The surface that this nanobody covers is assembled from two helices, short strands and the loops beside them, and it mixes aromatic and aliphatic side chains with several lysines. It belongs to a bacterial HTH arsR-type domain-containing protein.

Target sequence: MIDKLFGSKNAGHILLYLYHYGEAHPRGIAKGLGISLSSVQNQLGRFEDTGVVVSKLIGNVRIYFFNGKFPITKHLLEILKIIHSSMSNEDKEELFRERLRPRRPGKPVIGRGQDD

Starting nanobody: QVQLQESGGGLVQPGGSLRLSCAASGLIYEILAMGWFRQAPGKEREFVAMISYVTNKTDYADSVKGRFTISRDNGKNTVYLQMDSLKPEDTAVYYCAASTLFLLRLFPEDWVDSWGQGTQVTVSS

Structure prediction before any mutation:
């Protein structure tokens, strides 16, 4: 359904993935959606050409996120918010499985009278 | 270009409260998130709180959860940091920050597009 709205099989799901996490690198999107890395990179390139998405190099990793300087970005984000909010928790877990909660280890628990 | 101006800092007793304000001007329609960082003497600047202008979701550093509340004024593009149950450890310069990027789970210093000048908060016993 969402891919029909955005006119390509992967375009809608990539936008929803990026909306759900706020930012992402191409490998994370490819793994999360179960699609090829080259397809993700090509689609992110097209979004970047329009100005909807921008990227920044952090170390060796290129991270993509929505661009507030593009005039229609807020409107696009509101559409994605409505679509995302209409998804069941089951649908969200199927689409965003690895990214629904933080995966980083927490700090060790320290006994009374100590801070982390 | 977004310009940020903080106010509301000052001297307060432990257990007291302060409310910081940050007014944004300029290209404010590009802002997608705002937040607060702080820097204590001799320490690195650290994240305190953020609010998404898209989702209205908030996030807090663990050290301030339950004591600090970030909010915004829809009509003026102003954010507030209500700081309750203040401790000496909260003593720092507090900086307002704005991003034109949608950063739901992360508001790192490197992604901030605009900073305020900072306002001193001192909690002394």
């Amino acid at each position: 359904m969402i891919d029909k709205l955005f006119g390509s099989k992967n375009a809608g799901h990539i936008l929803l993935y990026l909306y759900h996490y706020g930012e992402a690198h191409p490998r994370g999107i490819a793994k999360g959606l179960g699609i090829s890395l080259s397809s993700v990179q090509n689609q992110l390139g097209r979004f970047e050409d329009t100005g909807v998405v921008v990227s920044k190099l952090i170390g060796n990793v290129r991270i993509y996120f929505f661009n507030g300087k593009f005039p229609i970005t807020k409107h696009l984000l509101e559409i994605l918010k409505i679509i995302h909010s209409s998804m069941s928790n089951e649908d969200k877990e199927e689409l965003f499985r690895e990214r629904l909660r933080p995966r980083r280890p927490g700090k060790p628990v320290i006994g009374r009278g100590q801070d982390d | 270009q977004v310009q940020l101006q903080e106010s509301g800092g000052g001297l307060v007793q432990p257990g007291g409260s302060l409310r910081l304000s940050c007014a944004a001007s300029g290209l404010i329609y590009e802002i997608l998130a705002m937040g607060w960082f702080r820097q204590a003497p001799g320490k690195e600047r650290e994240f305190v709180a953020m609010i998404s202008y898209v989702t209205n979701k908030t996030d807090y550093a663990d050290s301030v959860k339950g004591r600090f509340t970030i909010s915004r004024d829809n009509g003026k593009n102003t954010v507030y940091l209500q700081m309750d149950s203040l401790k000496p450890e909260d003593t720092a310069v507090y900086y307002c920050a704005a991003s034109t990027l949608f950063l739901l789970r992360l508001f790192p210093e490197d992604w901030v597009d605009s900073w305020g000048q900072g306002t001193q908060v001192t909690v002394s016993s």

Numbering runs sequentially along each chain, without an antibody numbering scheme. Every structure and binding effect here is inferred by computation, and none is observed. Each variant makes one substitution in the running best, initially the starting nanobody, and is compared with it.

## P108R

What happens when P108R replaces a rigid CDR3 proline with a long, charged arginine? The variant is predicted to bind far worse and is dropped. Binder P108 has no steady contact with the target, yet the arginine variant finds no reliable pose. Proline restricts the backbone, so it may matter by shaping the loop.

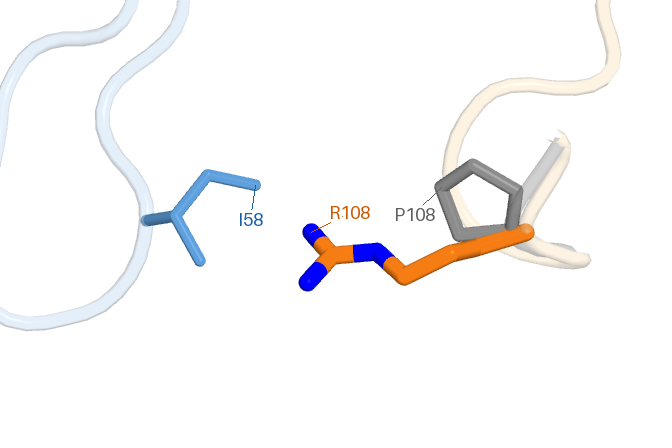
P108R near target I58, laid onto the earlier pose, with the old side chain gray, the new one orange and the target's residues blue. In every panel, a dashed line is a polar contact in that particular model; the description keeps to bonds found in a majority of the models.

## F102L

Can leucine stand in for an aromatic ring in CDR3, as in F102L? Predicted affinity decreases sharply, so phenylalanine stays. Binder F102 nestles against target Y19, G22, F66 and L77, and forms a backbone-to-backbone hydrogen bond with F66. With leucine the placement becomes uncertain, suggesting that hydrophobicity alone is not enough.

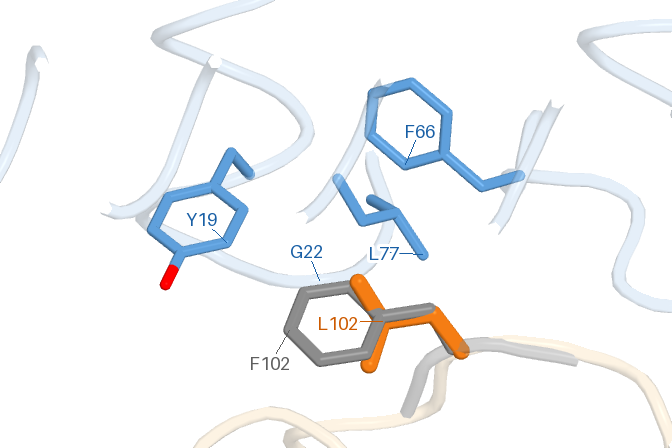
F102L with target Y19, G22, F66 and L77.

## W111L

How does the smaller side chain of W111L fare farther along CDR3? It is predicted to bind better and becomes the running best. Leucine lies against target K56, I58 and F65, just as tryptophan does, but the pose shifts. Less bulk may let the binder settle more comfortably, although the unchanged partners do not establish why.

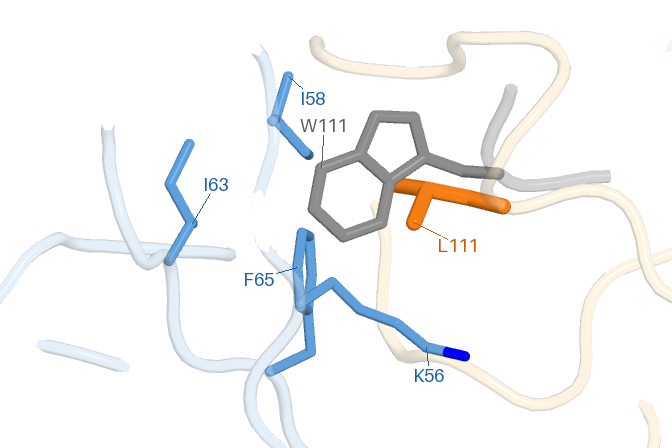
W111L with target K56, I58, I63 and F65.

## L101E

What does a negative charge do in CDR3, with L101E? This variant is predicted to bind much worse and is set aside. Binder L101 rests on target F65, whereas the glutamate variant cannot be placed with confidence. A carboxylate is costly to remove from water and is probably a poor partner for that nonpolar ring.

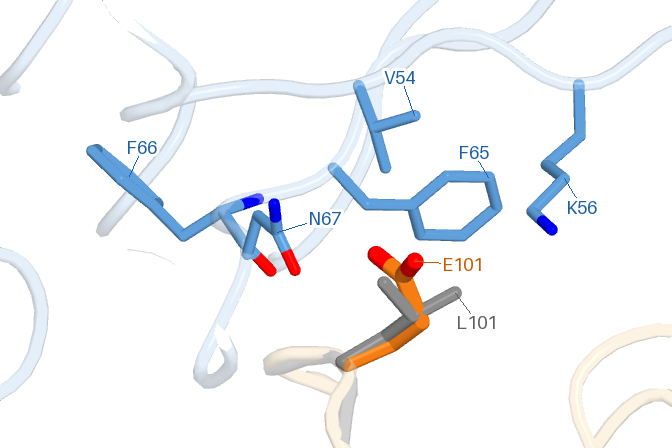
L101E, laid onto the earlier pose, with target V54, K56, F65, F66 and N67.

## Y29D

And what does a negative charge do in CDR1, with Y29D? Predicted affinity increases, and D29 joins L111 in the running best. Binder Y29 makes a hydrogen bond, involving backbone, with target K74, while aspartate only grazes that lysine in this model. Attraction between opposite charges is a plausible reason, though so light a contact is thin evidence.

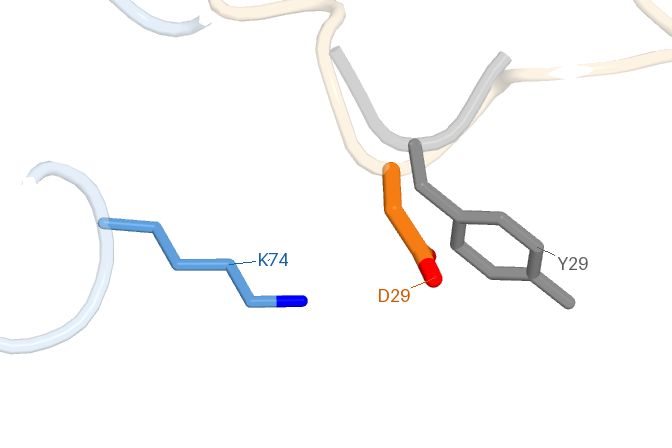
Y29D with target K74.

## F102Y

Does it matter if F102Y adds a single hydroxyl to the ring? The result is a large decrease in predicted affinity, and the running best stands. Phenylalanine's fit against target Y19, G22, F66 and L77 gives way to an unreliable pose. The site may lack either room or a hydrogen-bonding partner for the hydroxyl.

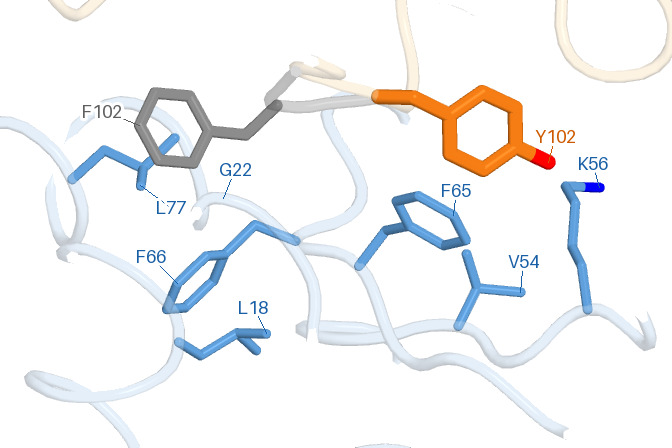
F102Y, laid onto the earlier pose, with target L18, G22, F65, F66 and L77.

## L103Y

What about tyrosine at the next CDR3 position, L103Y? It is predicted to bind far worse, so leucine is kept. Binder L103 leans on target F65, and no convincing pose emerges once it is replaced. A longer, more rigid side chain with a polar tip may fit poorly there.

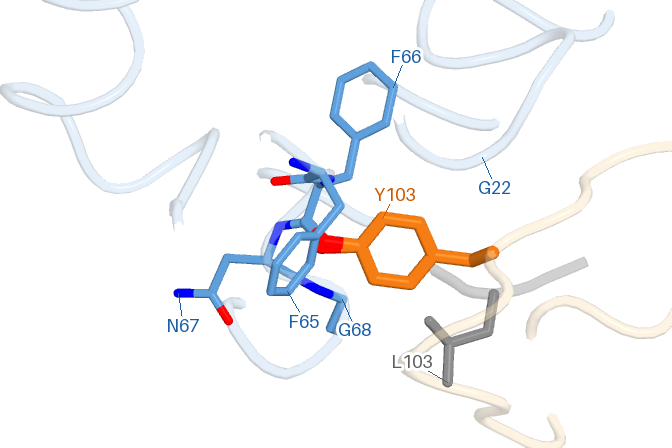
L103Y with target G22, F65, F66, N67 and G68.

## F102L in a new background

How does F102L fare with D29 and L111 present? Again predicted affinity decreases steeply, and the substitution is discarded. The ring's contacts with target Y19, G22, F66 and L77 have no dependable counterpart, because the pose is uncertain. The two retained substitutions apparently cannot compensate.

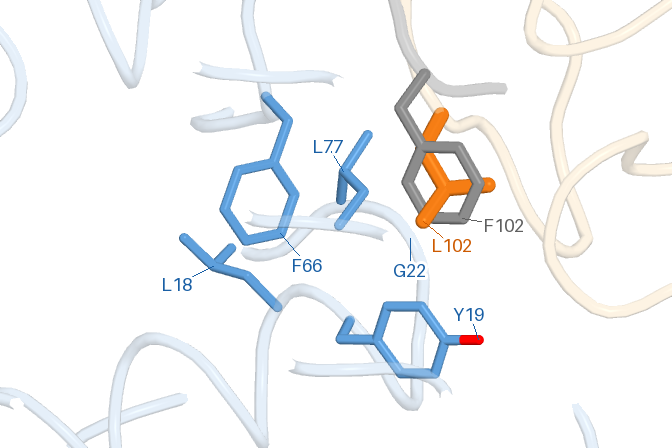
F102L with target L18, Y19, G22, F66 and L77.

## V54R

What follows when V54R puts a long, positive side chain into CDR2? The variant is predicted to bind far worse and goes no further. Binder V54 touches target L77 and has a hydrogen bond, involving backbone, with K81. Arginine instead lies against target H20 and hydrogen-bonds to its backbone, in a different pose. Its charge may be unwelcome beside a leucine and a lysine.

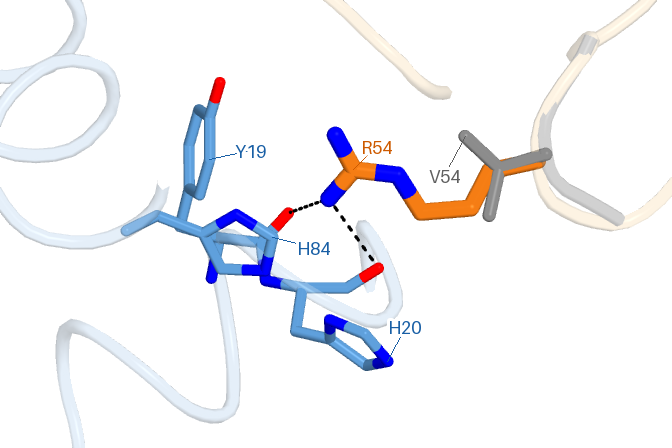
V54R with target Y19, H20 and H84, the old binder laid onto the new pose.

## F102N

Can the small, polar amide of F102N serve in CDR3? Predicted affinity decreases greatly, leaving the running best unchanged. Where phenylalanine fits among target Y19, G22, F66 and L77, asparagine yields no trustworthy pose. It could in principle make the same backbone hydrogen bond, so the ring itself seems to be what holds this segment in place.

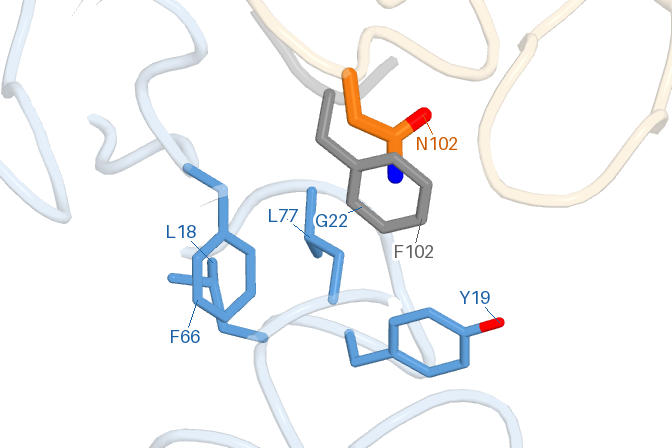
F102N, laid onto the earlier pose, with target L18, Y19, G22, F66 and L77.

## R105V

What if R105V trades a CDR3 arginine for a short, branched valine? The variant is predicted to bind worse, and arginine remains. Binder R105 has no steady target contact in the current running best. Valine brushes target E23, and binder L111 regains a contact with target I58. These contacts do not explain the decrease.

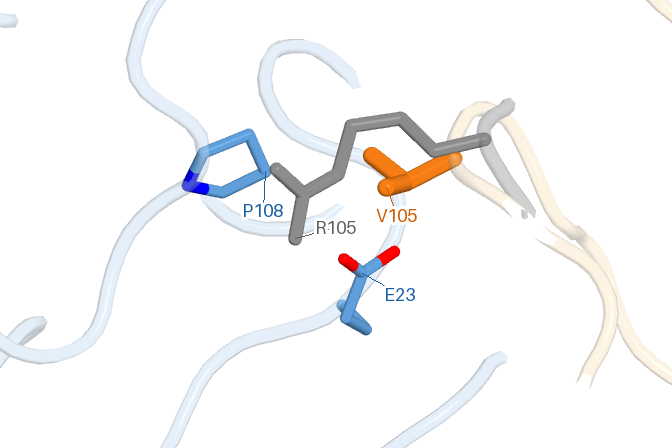
R105V with target E23 and P108.

## V54I

How much difference does one extra carbon make in CDR2, with V54I? Enough that the variant is predicted to bind better and takes over as the running best. Isoleucine keeps valine's contact with target L77 and the hydrogen bond with K81, and it now also packs against E78 and K81. It probably covers more of the helix, including the nonpolar stems of those charged side chains.

In this model, binder D29 also forms a salt bridge with target K74, and binder R105 hydrogen-bonds to the backbone of target Y21.

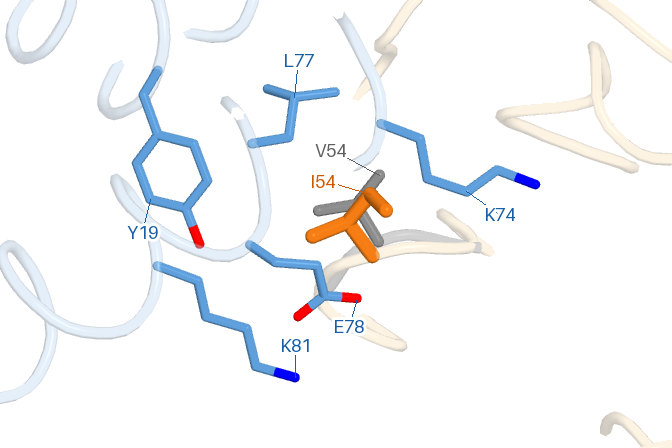
V54I with target Y19, K74, L77, E78 and K81.

## F102Y in a new background

What does F102Y do once I54 is in place? It is predicted to bind much worse and is not kept. The pose shifts, and tyrosine lies against target E23 instead of Y19, G22, F66 and L77. The backbone hydrogen bond with F66 disappears, as do the D29 salt bridge and the R105 hydrogen bond. This supports the inference that the original site does not accommodate a hydroxyl.

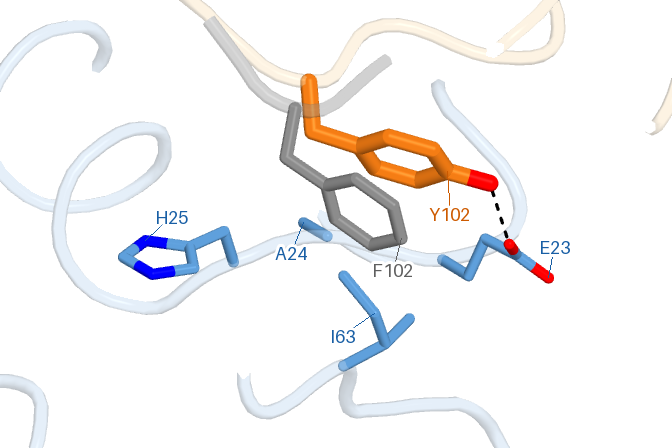
F102Y with target E23, A24, H25 and I63, the old binder laid onto the new pose.

## P108R in a new background

How does P108R behave alongside D29, I54 and L111? Predicted affinity decreases sharply, so proline is retained. Unlike proline, arginine reaches target I58, and binder L106 gains a contact with target E23. However, the D29 salt bridge and the R105 hydrogen bond are lost. As before, a change in loop shape could be responsible.

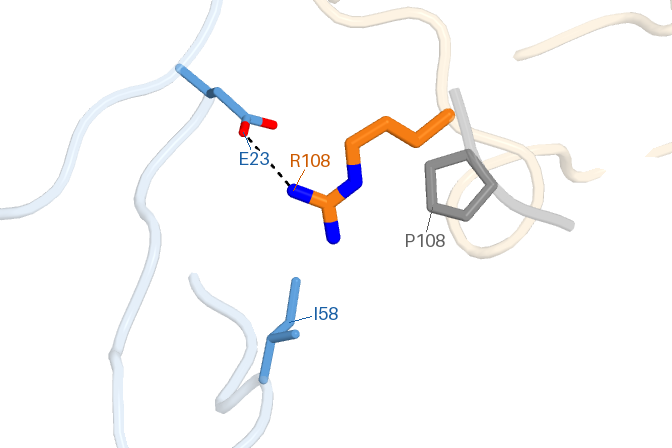
P108R with target E23 and I58.

## I31L

Does moving a side-chain branch matter in CDR1, as in I31L? The variant is predicted to bind worse and is passed over. Binder I31 has no steady target contact in the running best, and leucine only skims target K74. The D29 salt bridge and the R105 hydrogen bond both vanish, so isoleucine may help indirectly, by positioning CDR1.

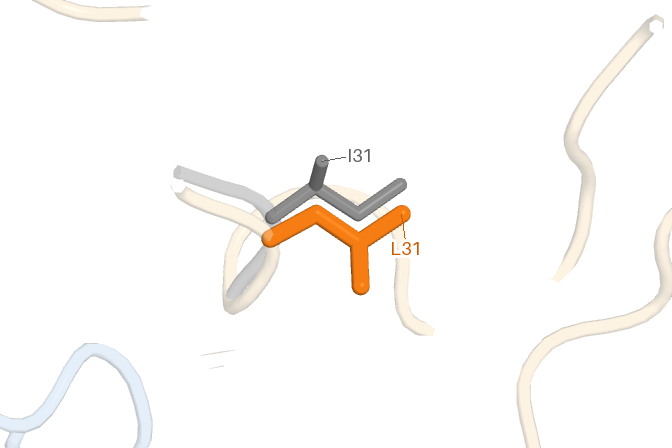
I31L, with no target residue close enough to be drawn.

## T100W

What comes of a large aromatic side chain in CDR3, with T100W? Predicted affinity decreases, and threonine stays. Both residues form a backbone-to-backbone hydrogen bond with target G68 and rest against K69. Tryptophan additionally reaches target V54 and N67, but binder D29 loses its salt bridge. The added bulk may disturb the neighbouring interface more than it contributes locally.

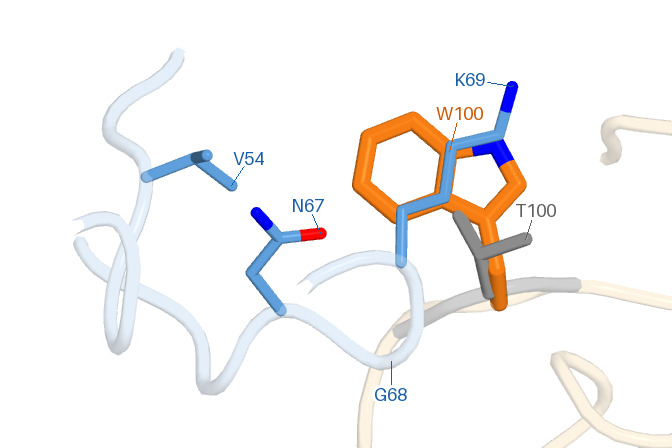
T100W with target V54, N67, G68 and K69.

## T100H

And how does the smaller, polar ring of T100H do? It is predicted to bind worse, so the running best holds. Histidine preserves threonine's contacts with target G68 and K69, and binder L32 gains one with K74. Yet the D29 salt bridge and the R105 hydrogen bond are lost. Both rings tried here cost that salt bridge, suggesting that compact threonine better suits the overall fit.

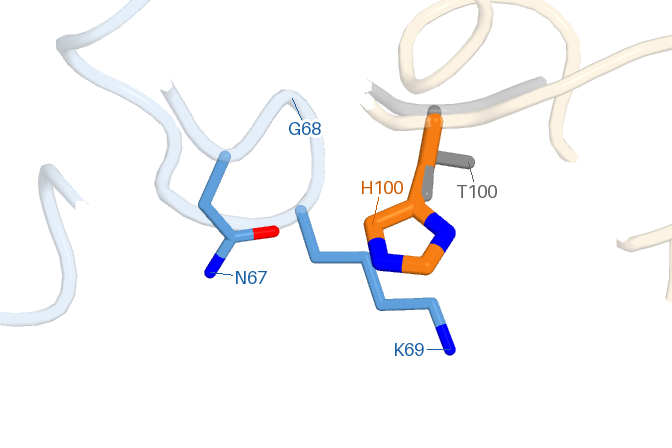
T100H with target N67, G68 and K69.

## What this target wants from a binder

The best design overall carries Y29D, V54I and W111L. It is predicted to bind far better than the starting nanobody, and its interface is modelled with confidence.

Final nanobody: QVQLQESGGGLVQPGGSLRLSCAASGLIDEILAMGWFRQAPGKEREFVAMISYITNKTDYADSVKGRFTISRDNGKNTVYLQMDSLKPEDTAVYYCAASTLFLLRLFPEDLVDSWGQGTQVTVSS

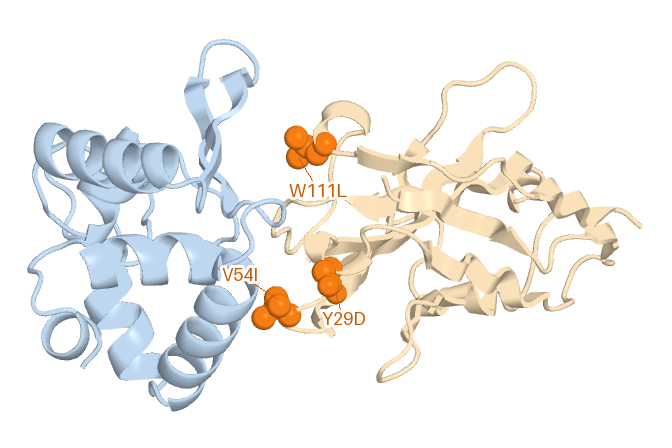
The whole final complex, with the target pale blue, the binder pale orange and the side chains that differ from the start as orange spheres.

The predictions favor an interface built around CDR3. Binder F102 supplies an unsubstituted aromatic ring against target Y19, G22, F66 and L77, while the backbones of binder F102 and T100 hydrogen-bond to target F66 and G68. Leucines at binder positions 101, 103 and 111 cover target F65. On the neighbouring helix, the predictions favor isoleucine at binder position 54 against target L77, E78 and K81, and aspartate at binder position 29 opposite target K74.

They also favor keeping binder R105, which bonds to the backbone of target Y21, along with I31 and P108, although neither steadily touches the target. They argue against leucine, tyrosine or asparagine at binder position 102, glutamate at 101, arginine at 54 and bulky rings at 100, 103 or 111. An added contact appears worthwhile only when the rest of the interface stays in place.